The target is a putative NAD(P)H nitroreductase from Acanthopleuribacteraceae.

Target sequence: MPDDLHVPGDERARLILTHLRERRSLPANRMKPDPIPEDQLLAILEAANWAPTHKFTEPWRFRIYREDGRAALAKVLAETYTATAGDAFTPKKLEKIHARLAHVPLAIALIMEPSEKCGLPEYEEILAVGCAAQNLHLAAHALGIGLIWSSPRYLDHPKLRTFLQLEGRMKCFGFLYMGYPVDCWPKSKRGPVEEKIVFVES

Starting nanobody, numbered sequentially along its chain: QVQLVESGGGLVQAGGSLRLSCAASRSDIFLDDMGWYRQAPGKQRELVADISDDGTAHYADSVKGRFTIARDNAKNTAYLQMNSLKPEDTAVYYCNADGEFMSDFDLWGQGTQVTVSS

Predicted starting complex, target first:
């Protein structure tokens, strides 16, 4: 190639690969209550919107709960927990639902609206929403904003579906709680990637 | 897969002490609350004590002043010191831990028997 050709060097690759390694979930109780500025929220959602989808269906939908809207969400989650917990019910977990949504500045319901026109297997639309959620998390982390993805077992309960305005094959995959960290990011580790690889060369 | 492993149960005379331990099988995952519930035959499972990752503890009224919960976040392990045990404390004690990531799920141990003889 010509000597004058400018190509991305090792710096871009290093920054991206480092960021992928360093991204962490942040527990809701380690988040500051400070509001997330709307321009940062929109930038994060824009990053999610660049996720790939088969046939360009773009099935991700976001319902944003902030300020007083968090109380409405807390009420429905608390009622749904109470209706479904059975013998596992505790007053402590009920209080925690209210406390979490009173404390964190932002909650996003992560929703799939699958395309009715394209005939795609449902798992492809689910994978696409997963890609959007991961892009969302990476962008939030890059802006110093903590995020945890919570997915209660009762997500398909009729009361919650009605509250979230889910129709037909729409599904909620949980809630992304977001807020700036009060201290450092949690540590984590992974097992060796080599144990997850099979090379097929013949 | 994450498991909770309880230890420290057994038979003890009234007025005695036991120390329960609960260790998660992985130390590198986030656990929000850890604690114990107990269930006597024919009764509902009830909270005994729990402790959040920042060290804030809560106790059932029936055990306040007698039981102390502590946790070691580096090991994802919780400890319940049970003093001045009474026959009413006889139950299966279940370790519980919860997490918000992925599935907002409860982890439960298999339970350990505590028997307090009069």
């Amino acid at each position: 190639m010509p000597d004058d050709l400018h190509v991305p060097g090792d710096e871009r690759a290093r920054l991206i690969l480092t960021h992928l390694r360093e991204r962490r979930s942040l527990p809701a109780n380690r988040m500051k209550p400070d509001p997330i500025p709307e321009d940062q929220l929109l930038a994060i959602l824009e990053a999610a919107n660049w996720a790939p989808t088969h046939k360009f269906t773009e099935p991700w939908r976001f319902r944003i709960y902030r300020e007083d809207g968090r109380a409405a969400l807390a009420k429905v989650l608390a009622e749904t927990y109470t209706a479904t917990a059975g013998d596992a019910f505790t007053p402590k977990k009920l209080e925690k639902i209210h406390a979490r949504l009173a404390h964190v500045p932002l909650a996003i319901a992560l929703i799939m609206e699958p395309s009715e026109k394209c005939g795609l297997p449902e798992y492809e639309e689910i994978l696409a929403v997963g890609c959007a959620a991961q892009n969302l998390h990476l962008a939030a982390h890059a802006l110093g904003i903590g995020l945890i993805w919570s997915s209660p077992r009762y997500l398909d309960h009729p009361k919650l579906r009605t509250f979230l305005q889910l129709e037909g094959r729409m599904k909620c995959f949980g809630f992304l709680y977001m807020g700036y960290p009060v201290d450092c990011w949690p540590k984590s580790k992974r097992g060796p990637v080599e144990e997850k690889i099979v090379f097929v060369e013949s | 897969q994450v498991q909770l492993v309880e230890s420290g149960g057994g038979l003890v005379q009234a007025g005695g002490s036991l120390r329960l331990s609960c260790a998660a099988s992985r130390s590198d995952i986030f656990l929000d609350d850890m604690g114990w519930y107990r269930q006597a035959p024919g009764k509902q499972r009830e909270l005994v004590a729990d402790i959040s990752d920042d060290g804030t503890a809560h106790y059932a009224d029936s055990v306040k002043g007698r039981f102390t919960i502590a946790r070691d976040n580096a090991k994802n392990t919780a400890y319940l010191q049970m003093n001045s045990l009474k026959p009413e404390d006889t139950a299966v004690y279940y370790c519980n831990a919860d997490g918000e990531f992925m599935s907002d799920f409860d982890l439960w141990g298999q339970g350990t028997q505590v028997t307090v003889s009069s």

Every structure and outcome here reflects a computed view of the interface, and none is a laboratory measurement.

## Candidate 1: F101G/F105I

The prediction is that F101G/F105I strengthens binding, so it becomes the reference, the design to build on and compare against. The starting nanobody cannot be placed reliably on the target. With two CDR3 rings gone, G101 lightly brushes target W149, S150 and S151, while I105 has no lasting partner. Less bulk may let the loop approach, but neither change is tested alone.

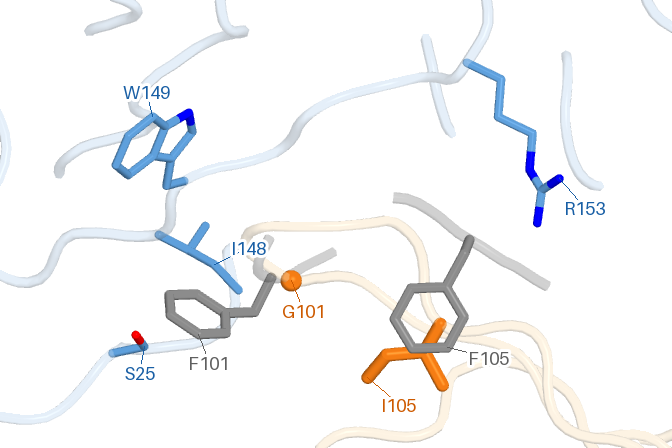
F101G/F105I near target S25, I148, W149 and R153, with old side chains gray, new ones orange and target residues blue. Dashes in these pictures mark polar contacts in a single prediction; the description keeps to bonds found in a majority of the models.

## Candidate 2: D106W

Set against the reference, D106W shows inferior predicted binding and is dropped. The aspartate only grazes target R153, whereas tryptophan rests on A88 and R153. However, binder M102 loses its hold on target W149 and S151, suggesting that the large ring gains contact at its own loop's expense.

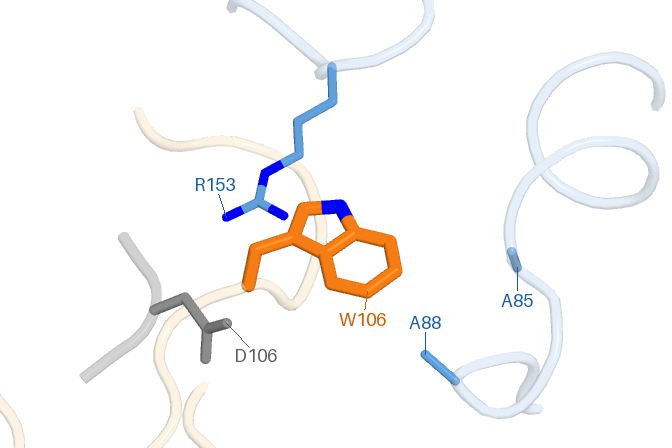
D106W with target A85, A88 and R153.

## Candidate 3: E100Q/G101T

According to the prediction, E100Q/G101T binds worse, and the reference stays. Binder E100 pairs with target R100 and lies against I148; the neutral glutamine turns to target P27 and the A28 backbone. Binder T101 finds no steady partner, and M102 loses its backbone hydrogen bond to target W149. Either change could be responsible.

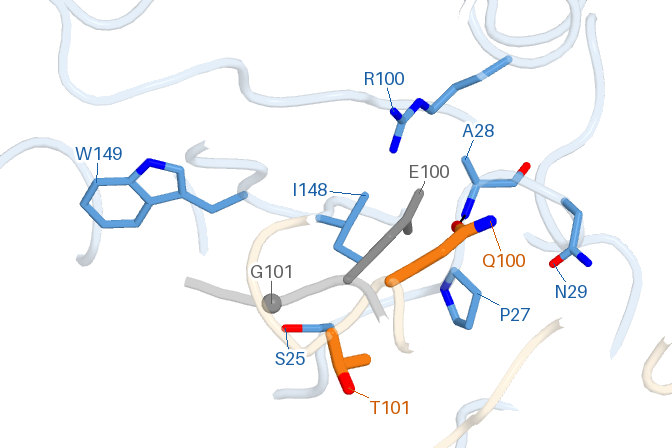
E100Q/G101T with target P27, A28, R100, I148 and W149.

## Candidate 4: D33N/S103P

D33N/S103P is expected to bind better, and both changes are kept. In CDR1, position 33 trades a salt bridge with target K96 for a light touch on K92. Binder P103 grazes target S151 just as serine does, but binder G101 now hydrogen-bonds to that residue, backbone to backbone. Proline restricts backbone motion and may favor this shape, though its contribution is not isolated.

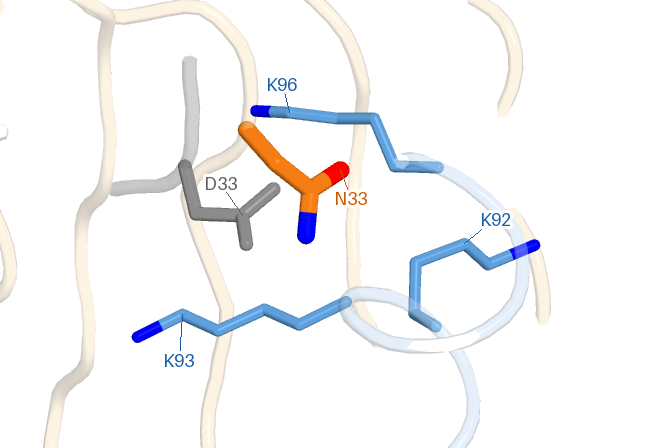
D33N with target K92, K93 and K96.

## Candidate 5: D53E/D106Y

Against the reference, D53E/D106Y likely ties on modelled binding and is not adopted. In CDR2, the longer acid keeps the hydrogen bond to target N29 but loses the salt bridge with R30. Binder Y106 turns a faint contact with target R153 into packing. The gains and losses may cancel.

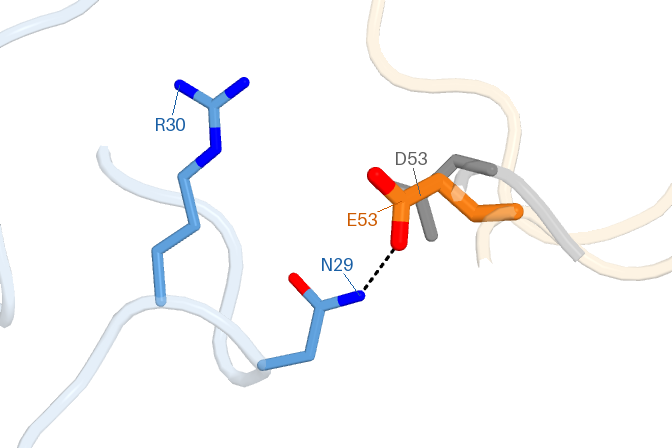
D53E with target N29 and R30.

## Candidate 6: E100L

The computed verdict is that E100L strengthens binding, making it the new reference. Leucine gives up the glutamate's salt bridge with target R100 and hydrogen bond to A28, and nestles among target R100, I148, S150 and Y177. Binder D32 switches from target K96 to R100. The site probably prefers a nonpolar side chain, especially when another acid can balance the arginine.

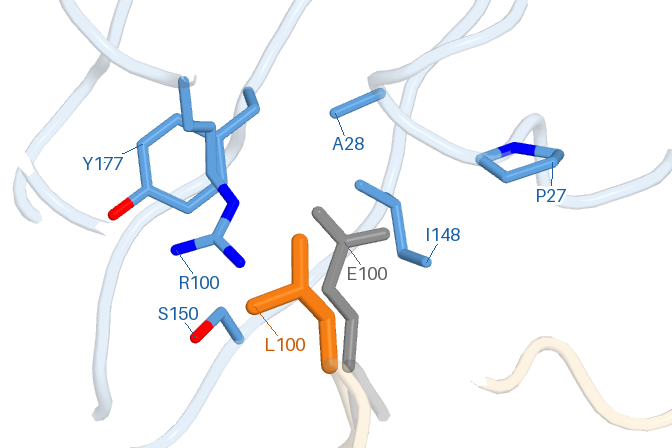
E100L with target A28, R100, I148, S150 and Y177.

## Candidate 7: F30W/D53H/G101Y

Compared with the reference, F30W/D53H/G101Y has far inferior predicted binding and is discarded. Binder W30 keeps target P27 but exchanges S25 and P186 for R30. Histidine loses the aspartate's links to target N29 and K96, and binder D32 parts from target R100. The backbone bond at binder position 101 survives, so that bond alone appears insufficient.

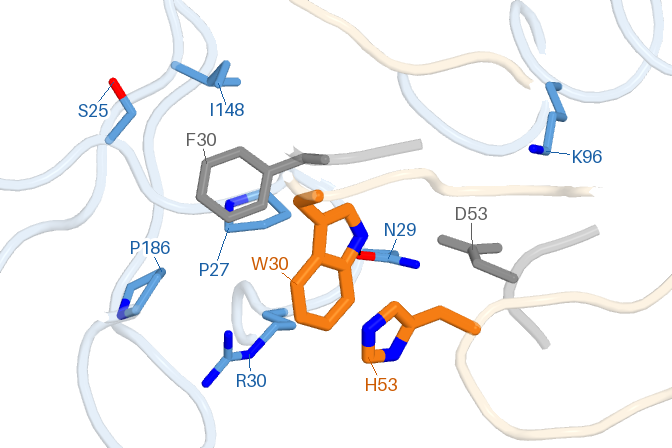
F30W/D53H with target S25, P27, N29, R30, K96 and P186.

## Candidate 8: R26Q/D104N

The prediction has R26Q/D104N binding far worse, so neither change is kept. Glutamine loses the arginine's hydrogen bond to the target K189 backbone. Binder N104 retains the network with target S150, S151 and P152 but loses a backbone bond to R153, while binder D32 and D53 both release target K96. Even a substitution that preserves shape can remove a useful charge, though the blame here cannot be divided.

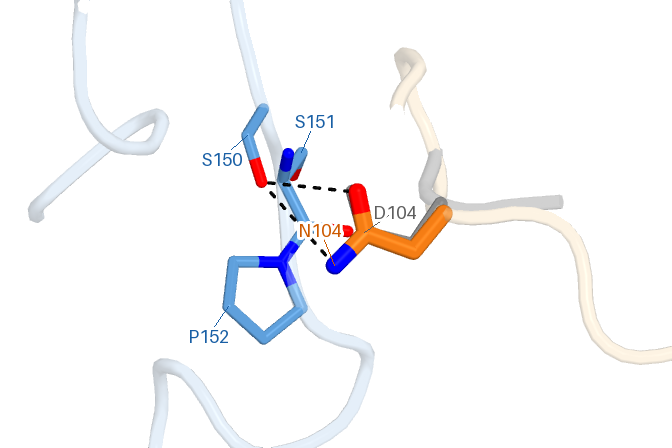
D104N with target S150, S151 and P152.

## Candidate 9: F30R/D32Y/M102L

F30R/D32Y/M102L is predicted to bind far worse and is set aside. In the reference, binder F30 lies on target S25, P27 and P186, binder D32 pairs with target R100, and binder M102 rests on target W149. The variant has no reliable placement to inspect. Adding positive charge and removing an acid plausibly suits this basic surface poorly.

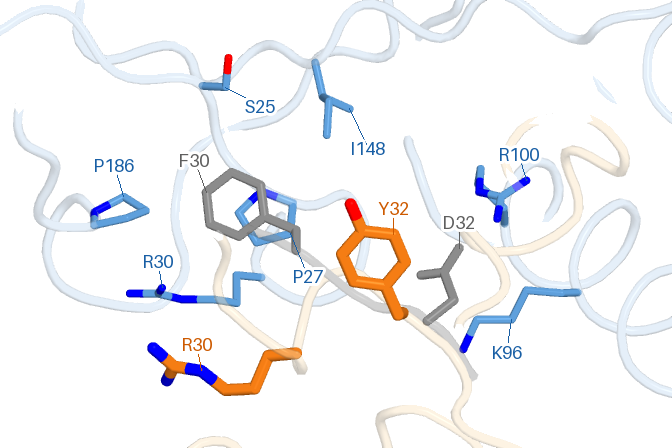
F30R/D32Y laid onto the earlier design's pose, with target S25, P27, K96, R100 and P186.

## Candidate 10: D98E

Against the reference, D98E is a likely tie in predicted binding and is not carried forward. Either acid lies against target K93, so the extra methylene brings no evident benefit in this setting.

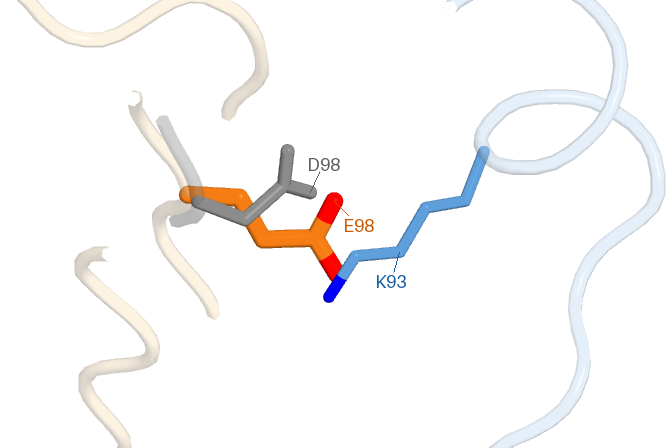
D98E with target K93.

## Candidate 11: F30M/L100Y

The expectation is that F30M/L100Y greatly weakens binding, and the reference stands. Methionine keeps target P27 and reaches I148, but leaves S25 and P186. Tyrosine adds a hydrogen bond to target R100 yet loses leucine's contact with Y177. The ring may fit poorly, although these contacts do not fully explain so large a drop.

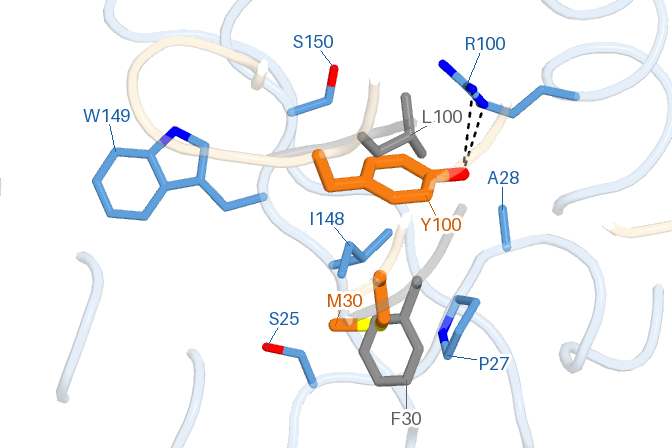
F30M/L100Y with target S25, P27, R100, I148 and S150.

## Candidate 12: N33Y/D53K/G101I

Set beside the reference, N33Y/D53K/G101I is far inferior in computed binding and is dropped. The original residues contact target K92, N29, K96 and S151, but the variant cannot be positioned with confidence. Lysine at binder position 53 could repel target K96, and isoleucine could crowd the close backbone approach at binder position 101.

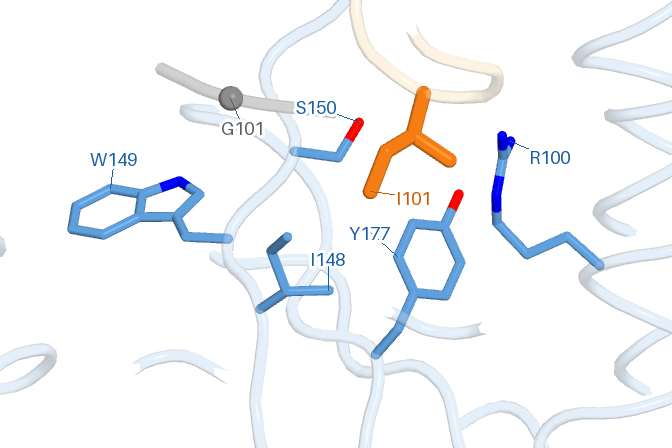
G101I laid onto the earlier design's pose, with target R100, I148, W149, S150 and Y177.

## Candidate 13: H58E/D98E/M102I

According to the prediction, H58E/D98E/M102I binds better, and all three changes enter the reference. Binder E58 forms a salt bridge with target K92, which histidine only skims. Position 98 goes from resting on target K93 to bridging both K93 and K96, while binder I102 keeps methionine's contact with target W149.

The nanobody also shifts, bringing framework Y37, Q44 and R45 onto target K92, F89 and A88 as CDR1 loses some contacts. Since D98E alone ties, any benefit from it probably depends on its companions or the new pose.

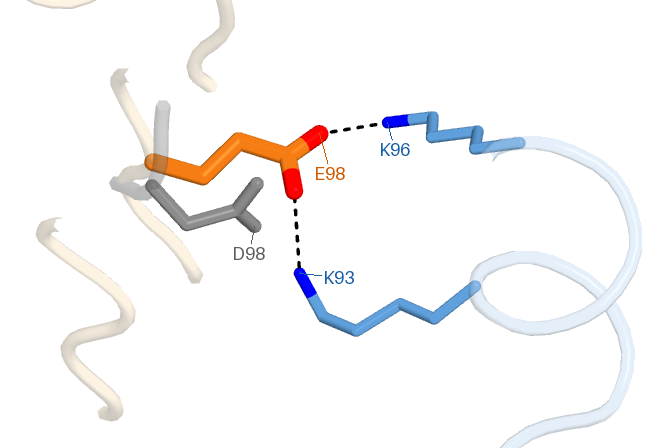
D98E with target K93 and K96.

## Candidate 14: D53P/A57T

D53P/A57T is modelled as binding far worse and is discarded. Binder D53 now pairs with target R30, a salt bridge that proline cannot make. Position 57 has no lasting contact before or after, so the lost charge or a constrained CDR2 backbone is the likelier cause.

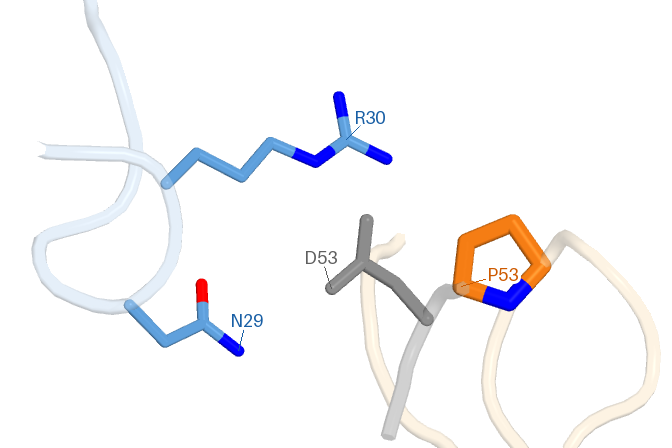
D53P with target N29 and R30.

## Candidate 15: S52N

Against the reference, S52N loses heavily on predicted binding and is not kept. Serine only brushes target N29, and asparagine has no steady contact, yet the framework contacts with target K92, F89 and A88 disappear. A small residue here may help maintain the nanobody's orientation.

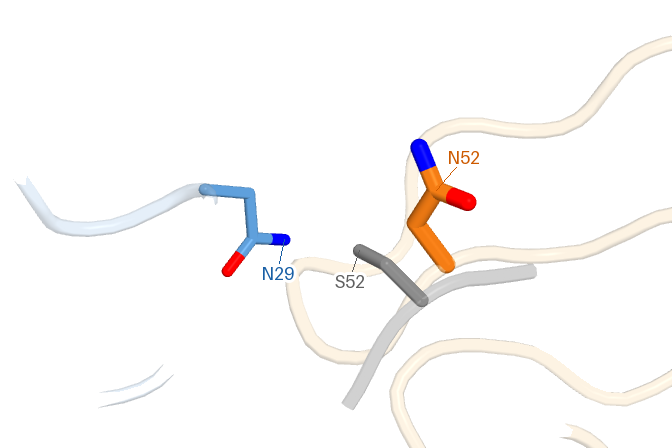
S52N with target N29.

## Candidate 16: A57T/G99K

The prediction is that A57T/G99K leaves binding about unchanged, so the reference stays. Neither position engages the target before or after, though binder F30 slips off target P27. Tolerance of A57T here adds to the case against D53P in candidate 14.

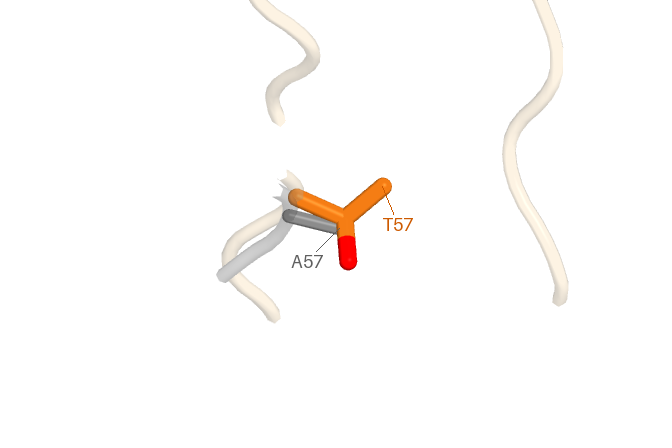
A57T, with no target residue close enough to draw.

## Candidate 17: E98Y/I102F/D106Y

Weighed against the reference, E98Y/I102F/D106Y has inferior modelled binding and is dropped. The tyrosines remove salt bridges to target K93 and K96, although binder Y106 engages target R153 and binder F102 still meets target W149. The pose shifts and framework contacts are lost. Acids seem to suit these lysines better than rings do.

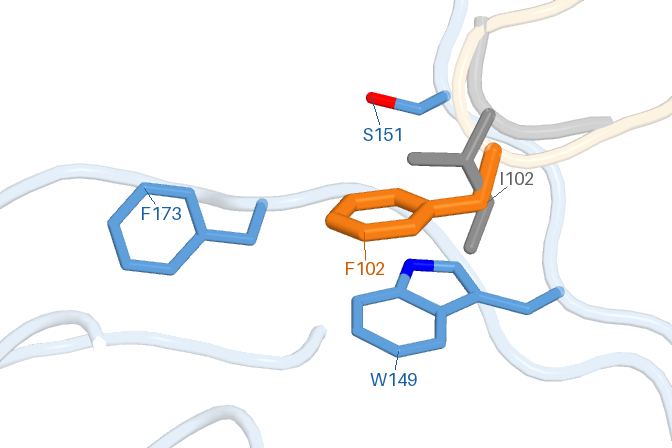
I102F with target W149, S151 and F173.

## Candidate 18: D28T/G99K

D28T/G99K is expected to bind about as well as the reference and is not adopted. Neither the old nor the new residues hold a steady target contact. Binder F30 again leaves target P27, suggesting that this contact matters little in the current pose.

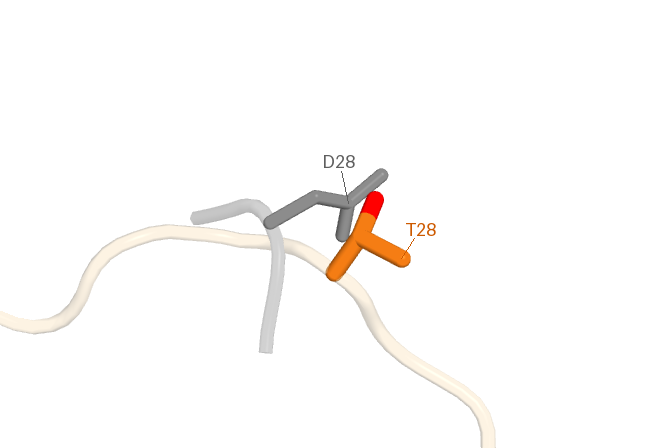
D28T, with no target residue close enough to draw.

## What this target wants

The best design is candidate 13, carrying D33N/H58E/D98E/E100L/F101G/M102I/S103P/F105I. Its interface is modelled with confidence, and it is predicted to bind far better than the start.

Final sequence: QVQLVESGGGLVQAGGSLRLSCAASRSDIFLDNMGWYRQAPGKQRELVADISDDGTAEYADSVKGRFTIARDNAKNTAYLQMNSLKPEDTAVYYCNAEGLGIPDIDLWGQGTQVTVSS

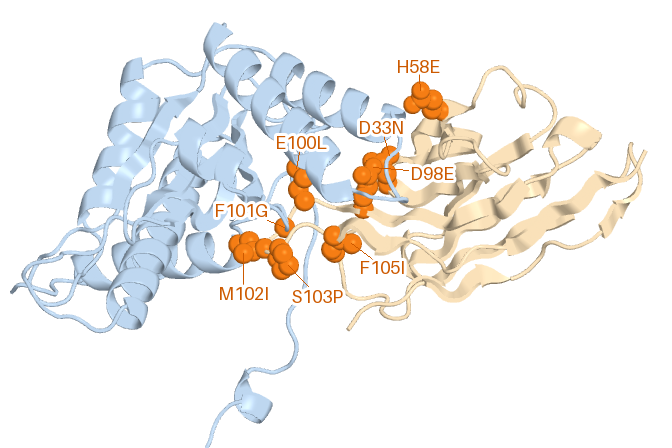
The final complex, with the target pale blue, the binder pale orange and side chains that differ from the start as orange spheres.

The predictions favor a CDR3 that lies closely along target residues I148 to R153. Leucine at binder position 100, against target I148 and Y177, has the clearest individual support. Beside it, binder G101 and D104 bond to the target S151 backbone, hydrophobic I102 covers target W149, and binder P103 meets target R153.

They also favor acids facing the target's basic residues: binder D50 to target K96, D53 to R30, E58 to K92, E98 to K93 and K96, and D106 to K93. Framework Y37, Q44, R45, L47 and W108 add packing along target A88 to K93, in an orientation that seems to need a small serine at binder position 52.

The predictions argue directly against asparagine at binder position 52 and tryptophan at 106. With less certainty, because the changes come in groups, they discourage removing the acids at 32, 53, 98 or 104, placing tyrosine at 100, or enlarging G101.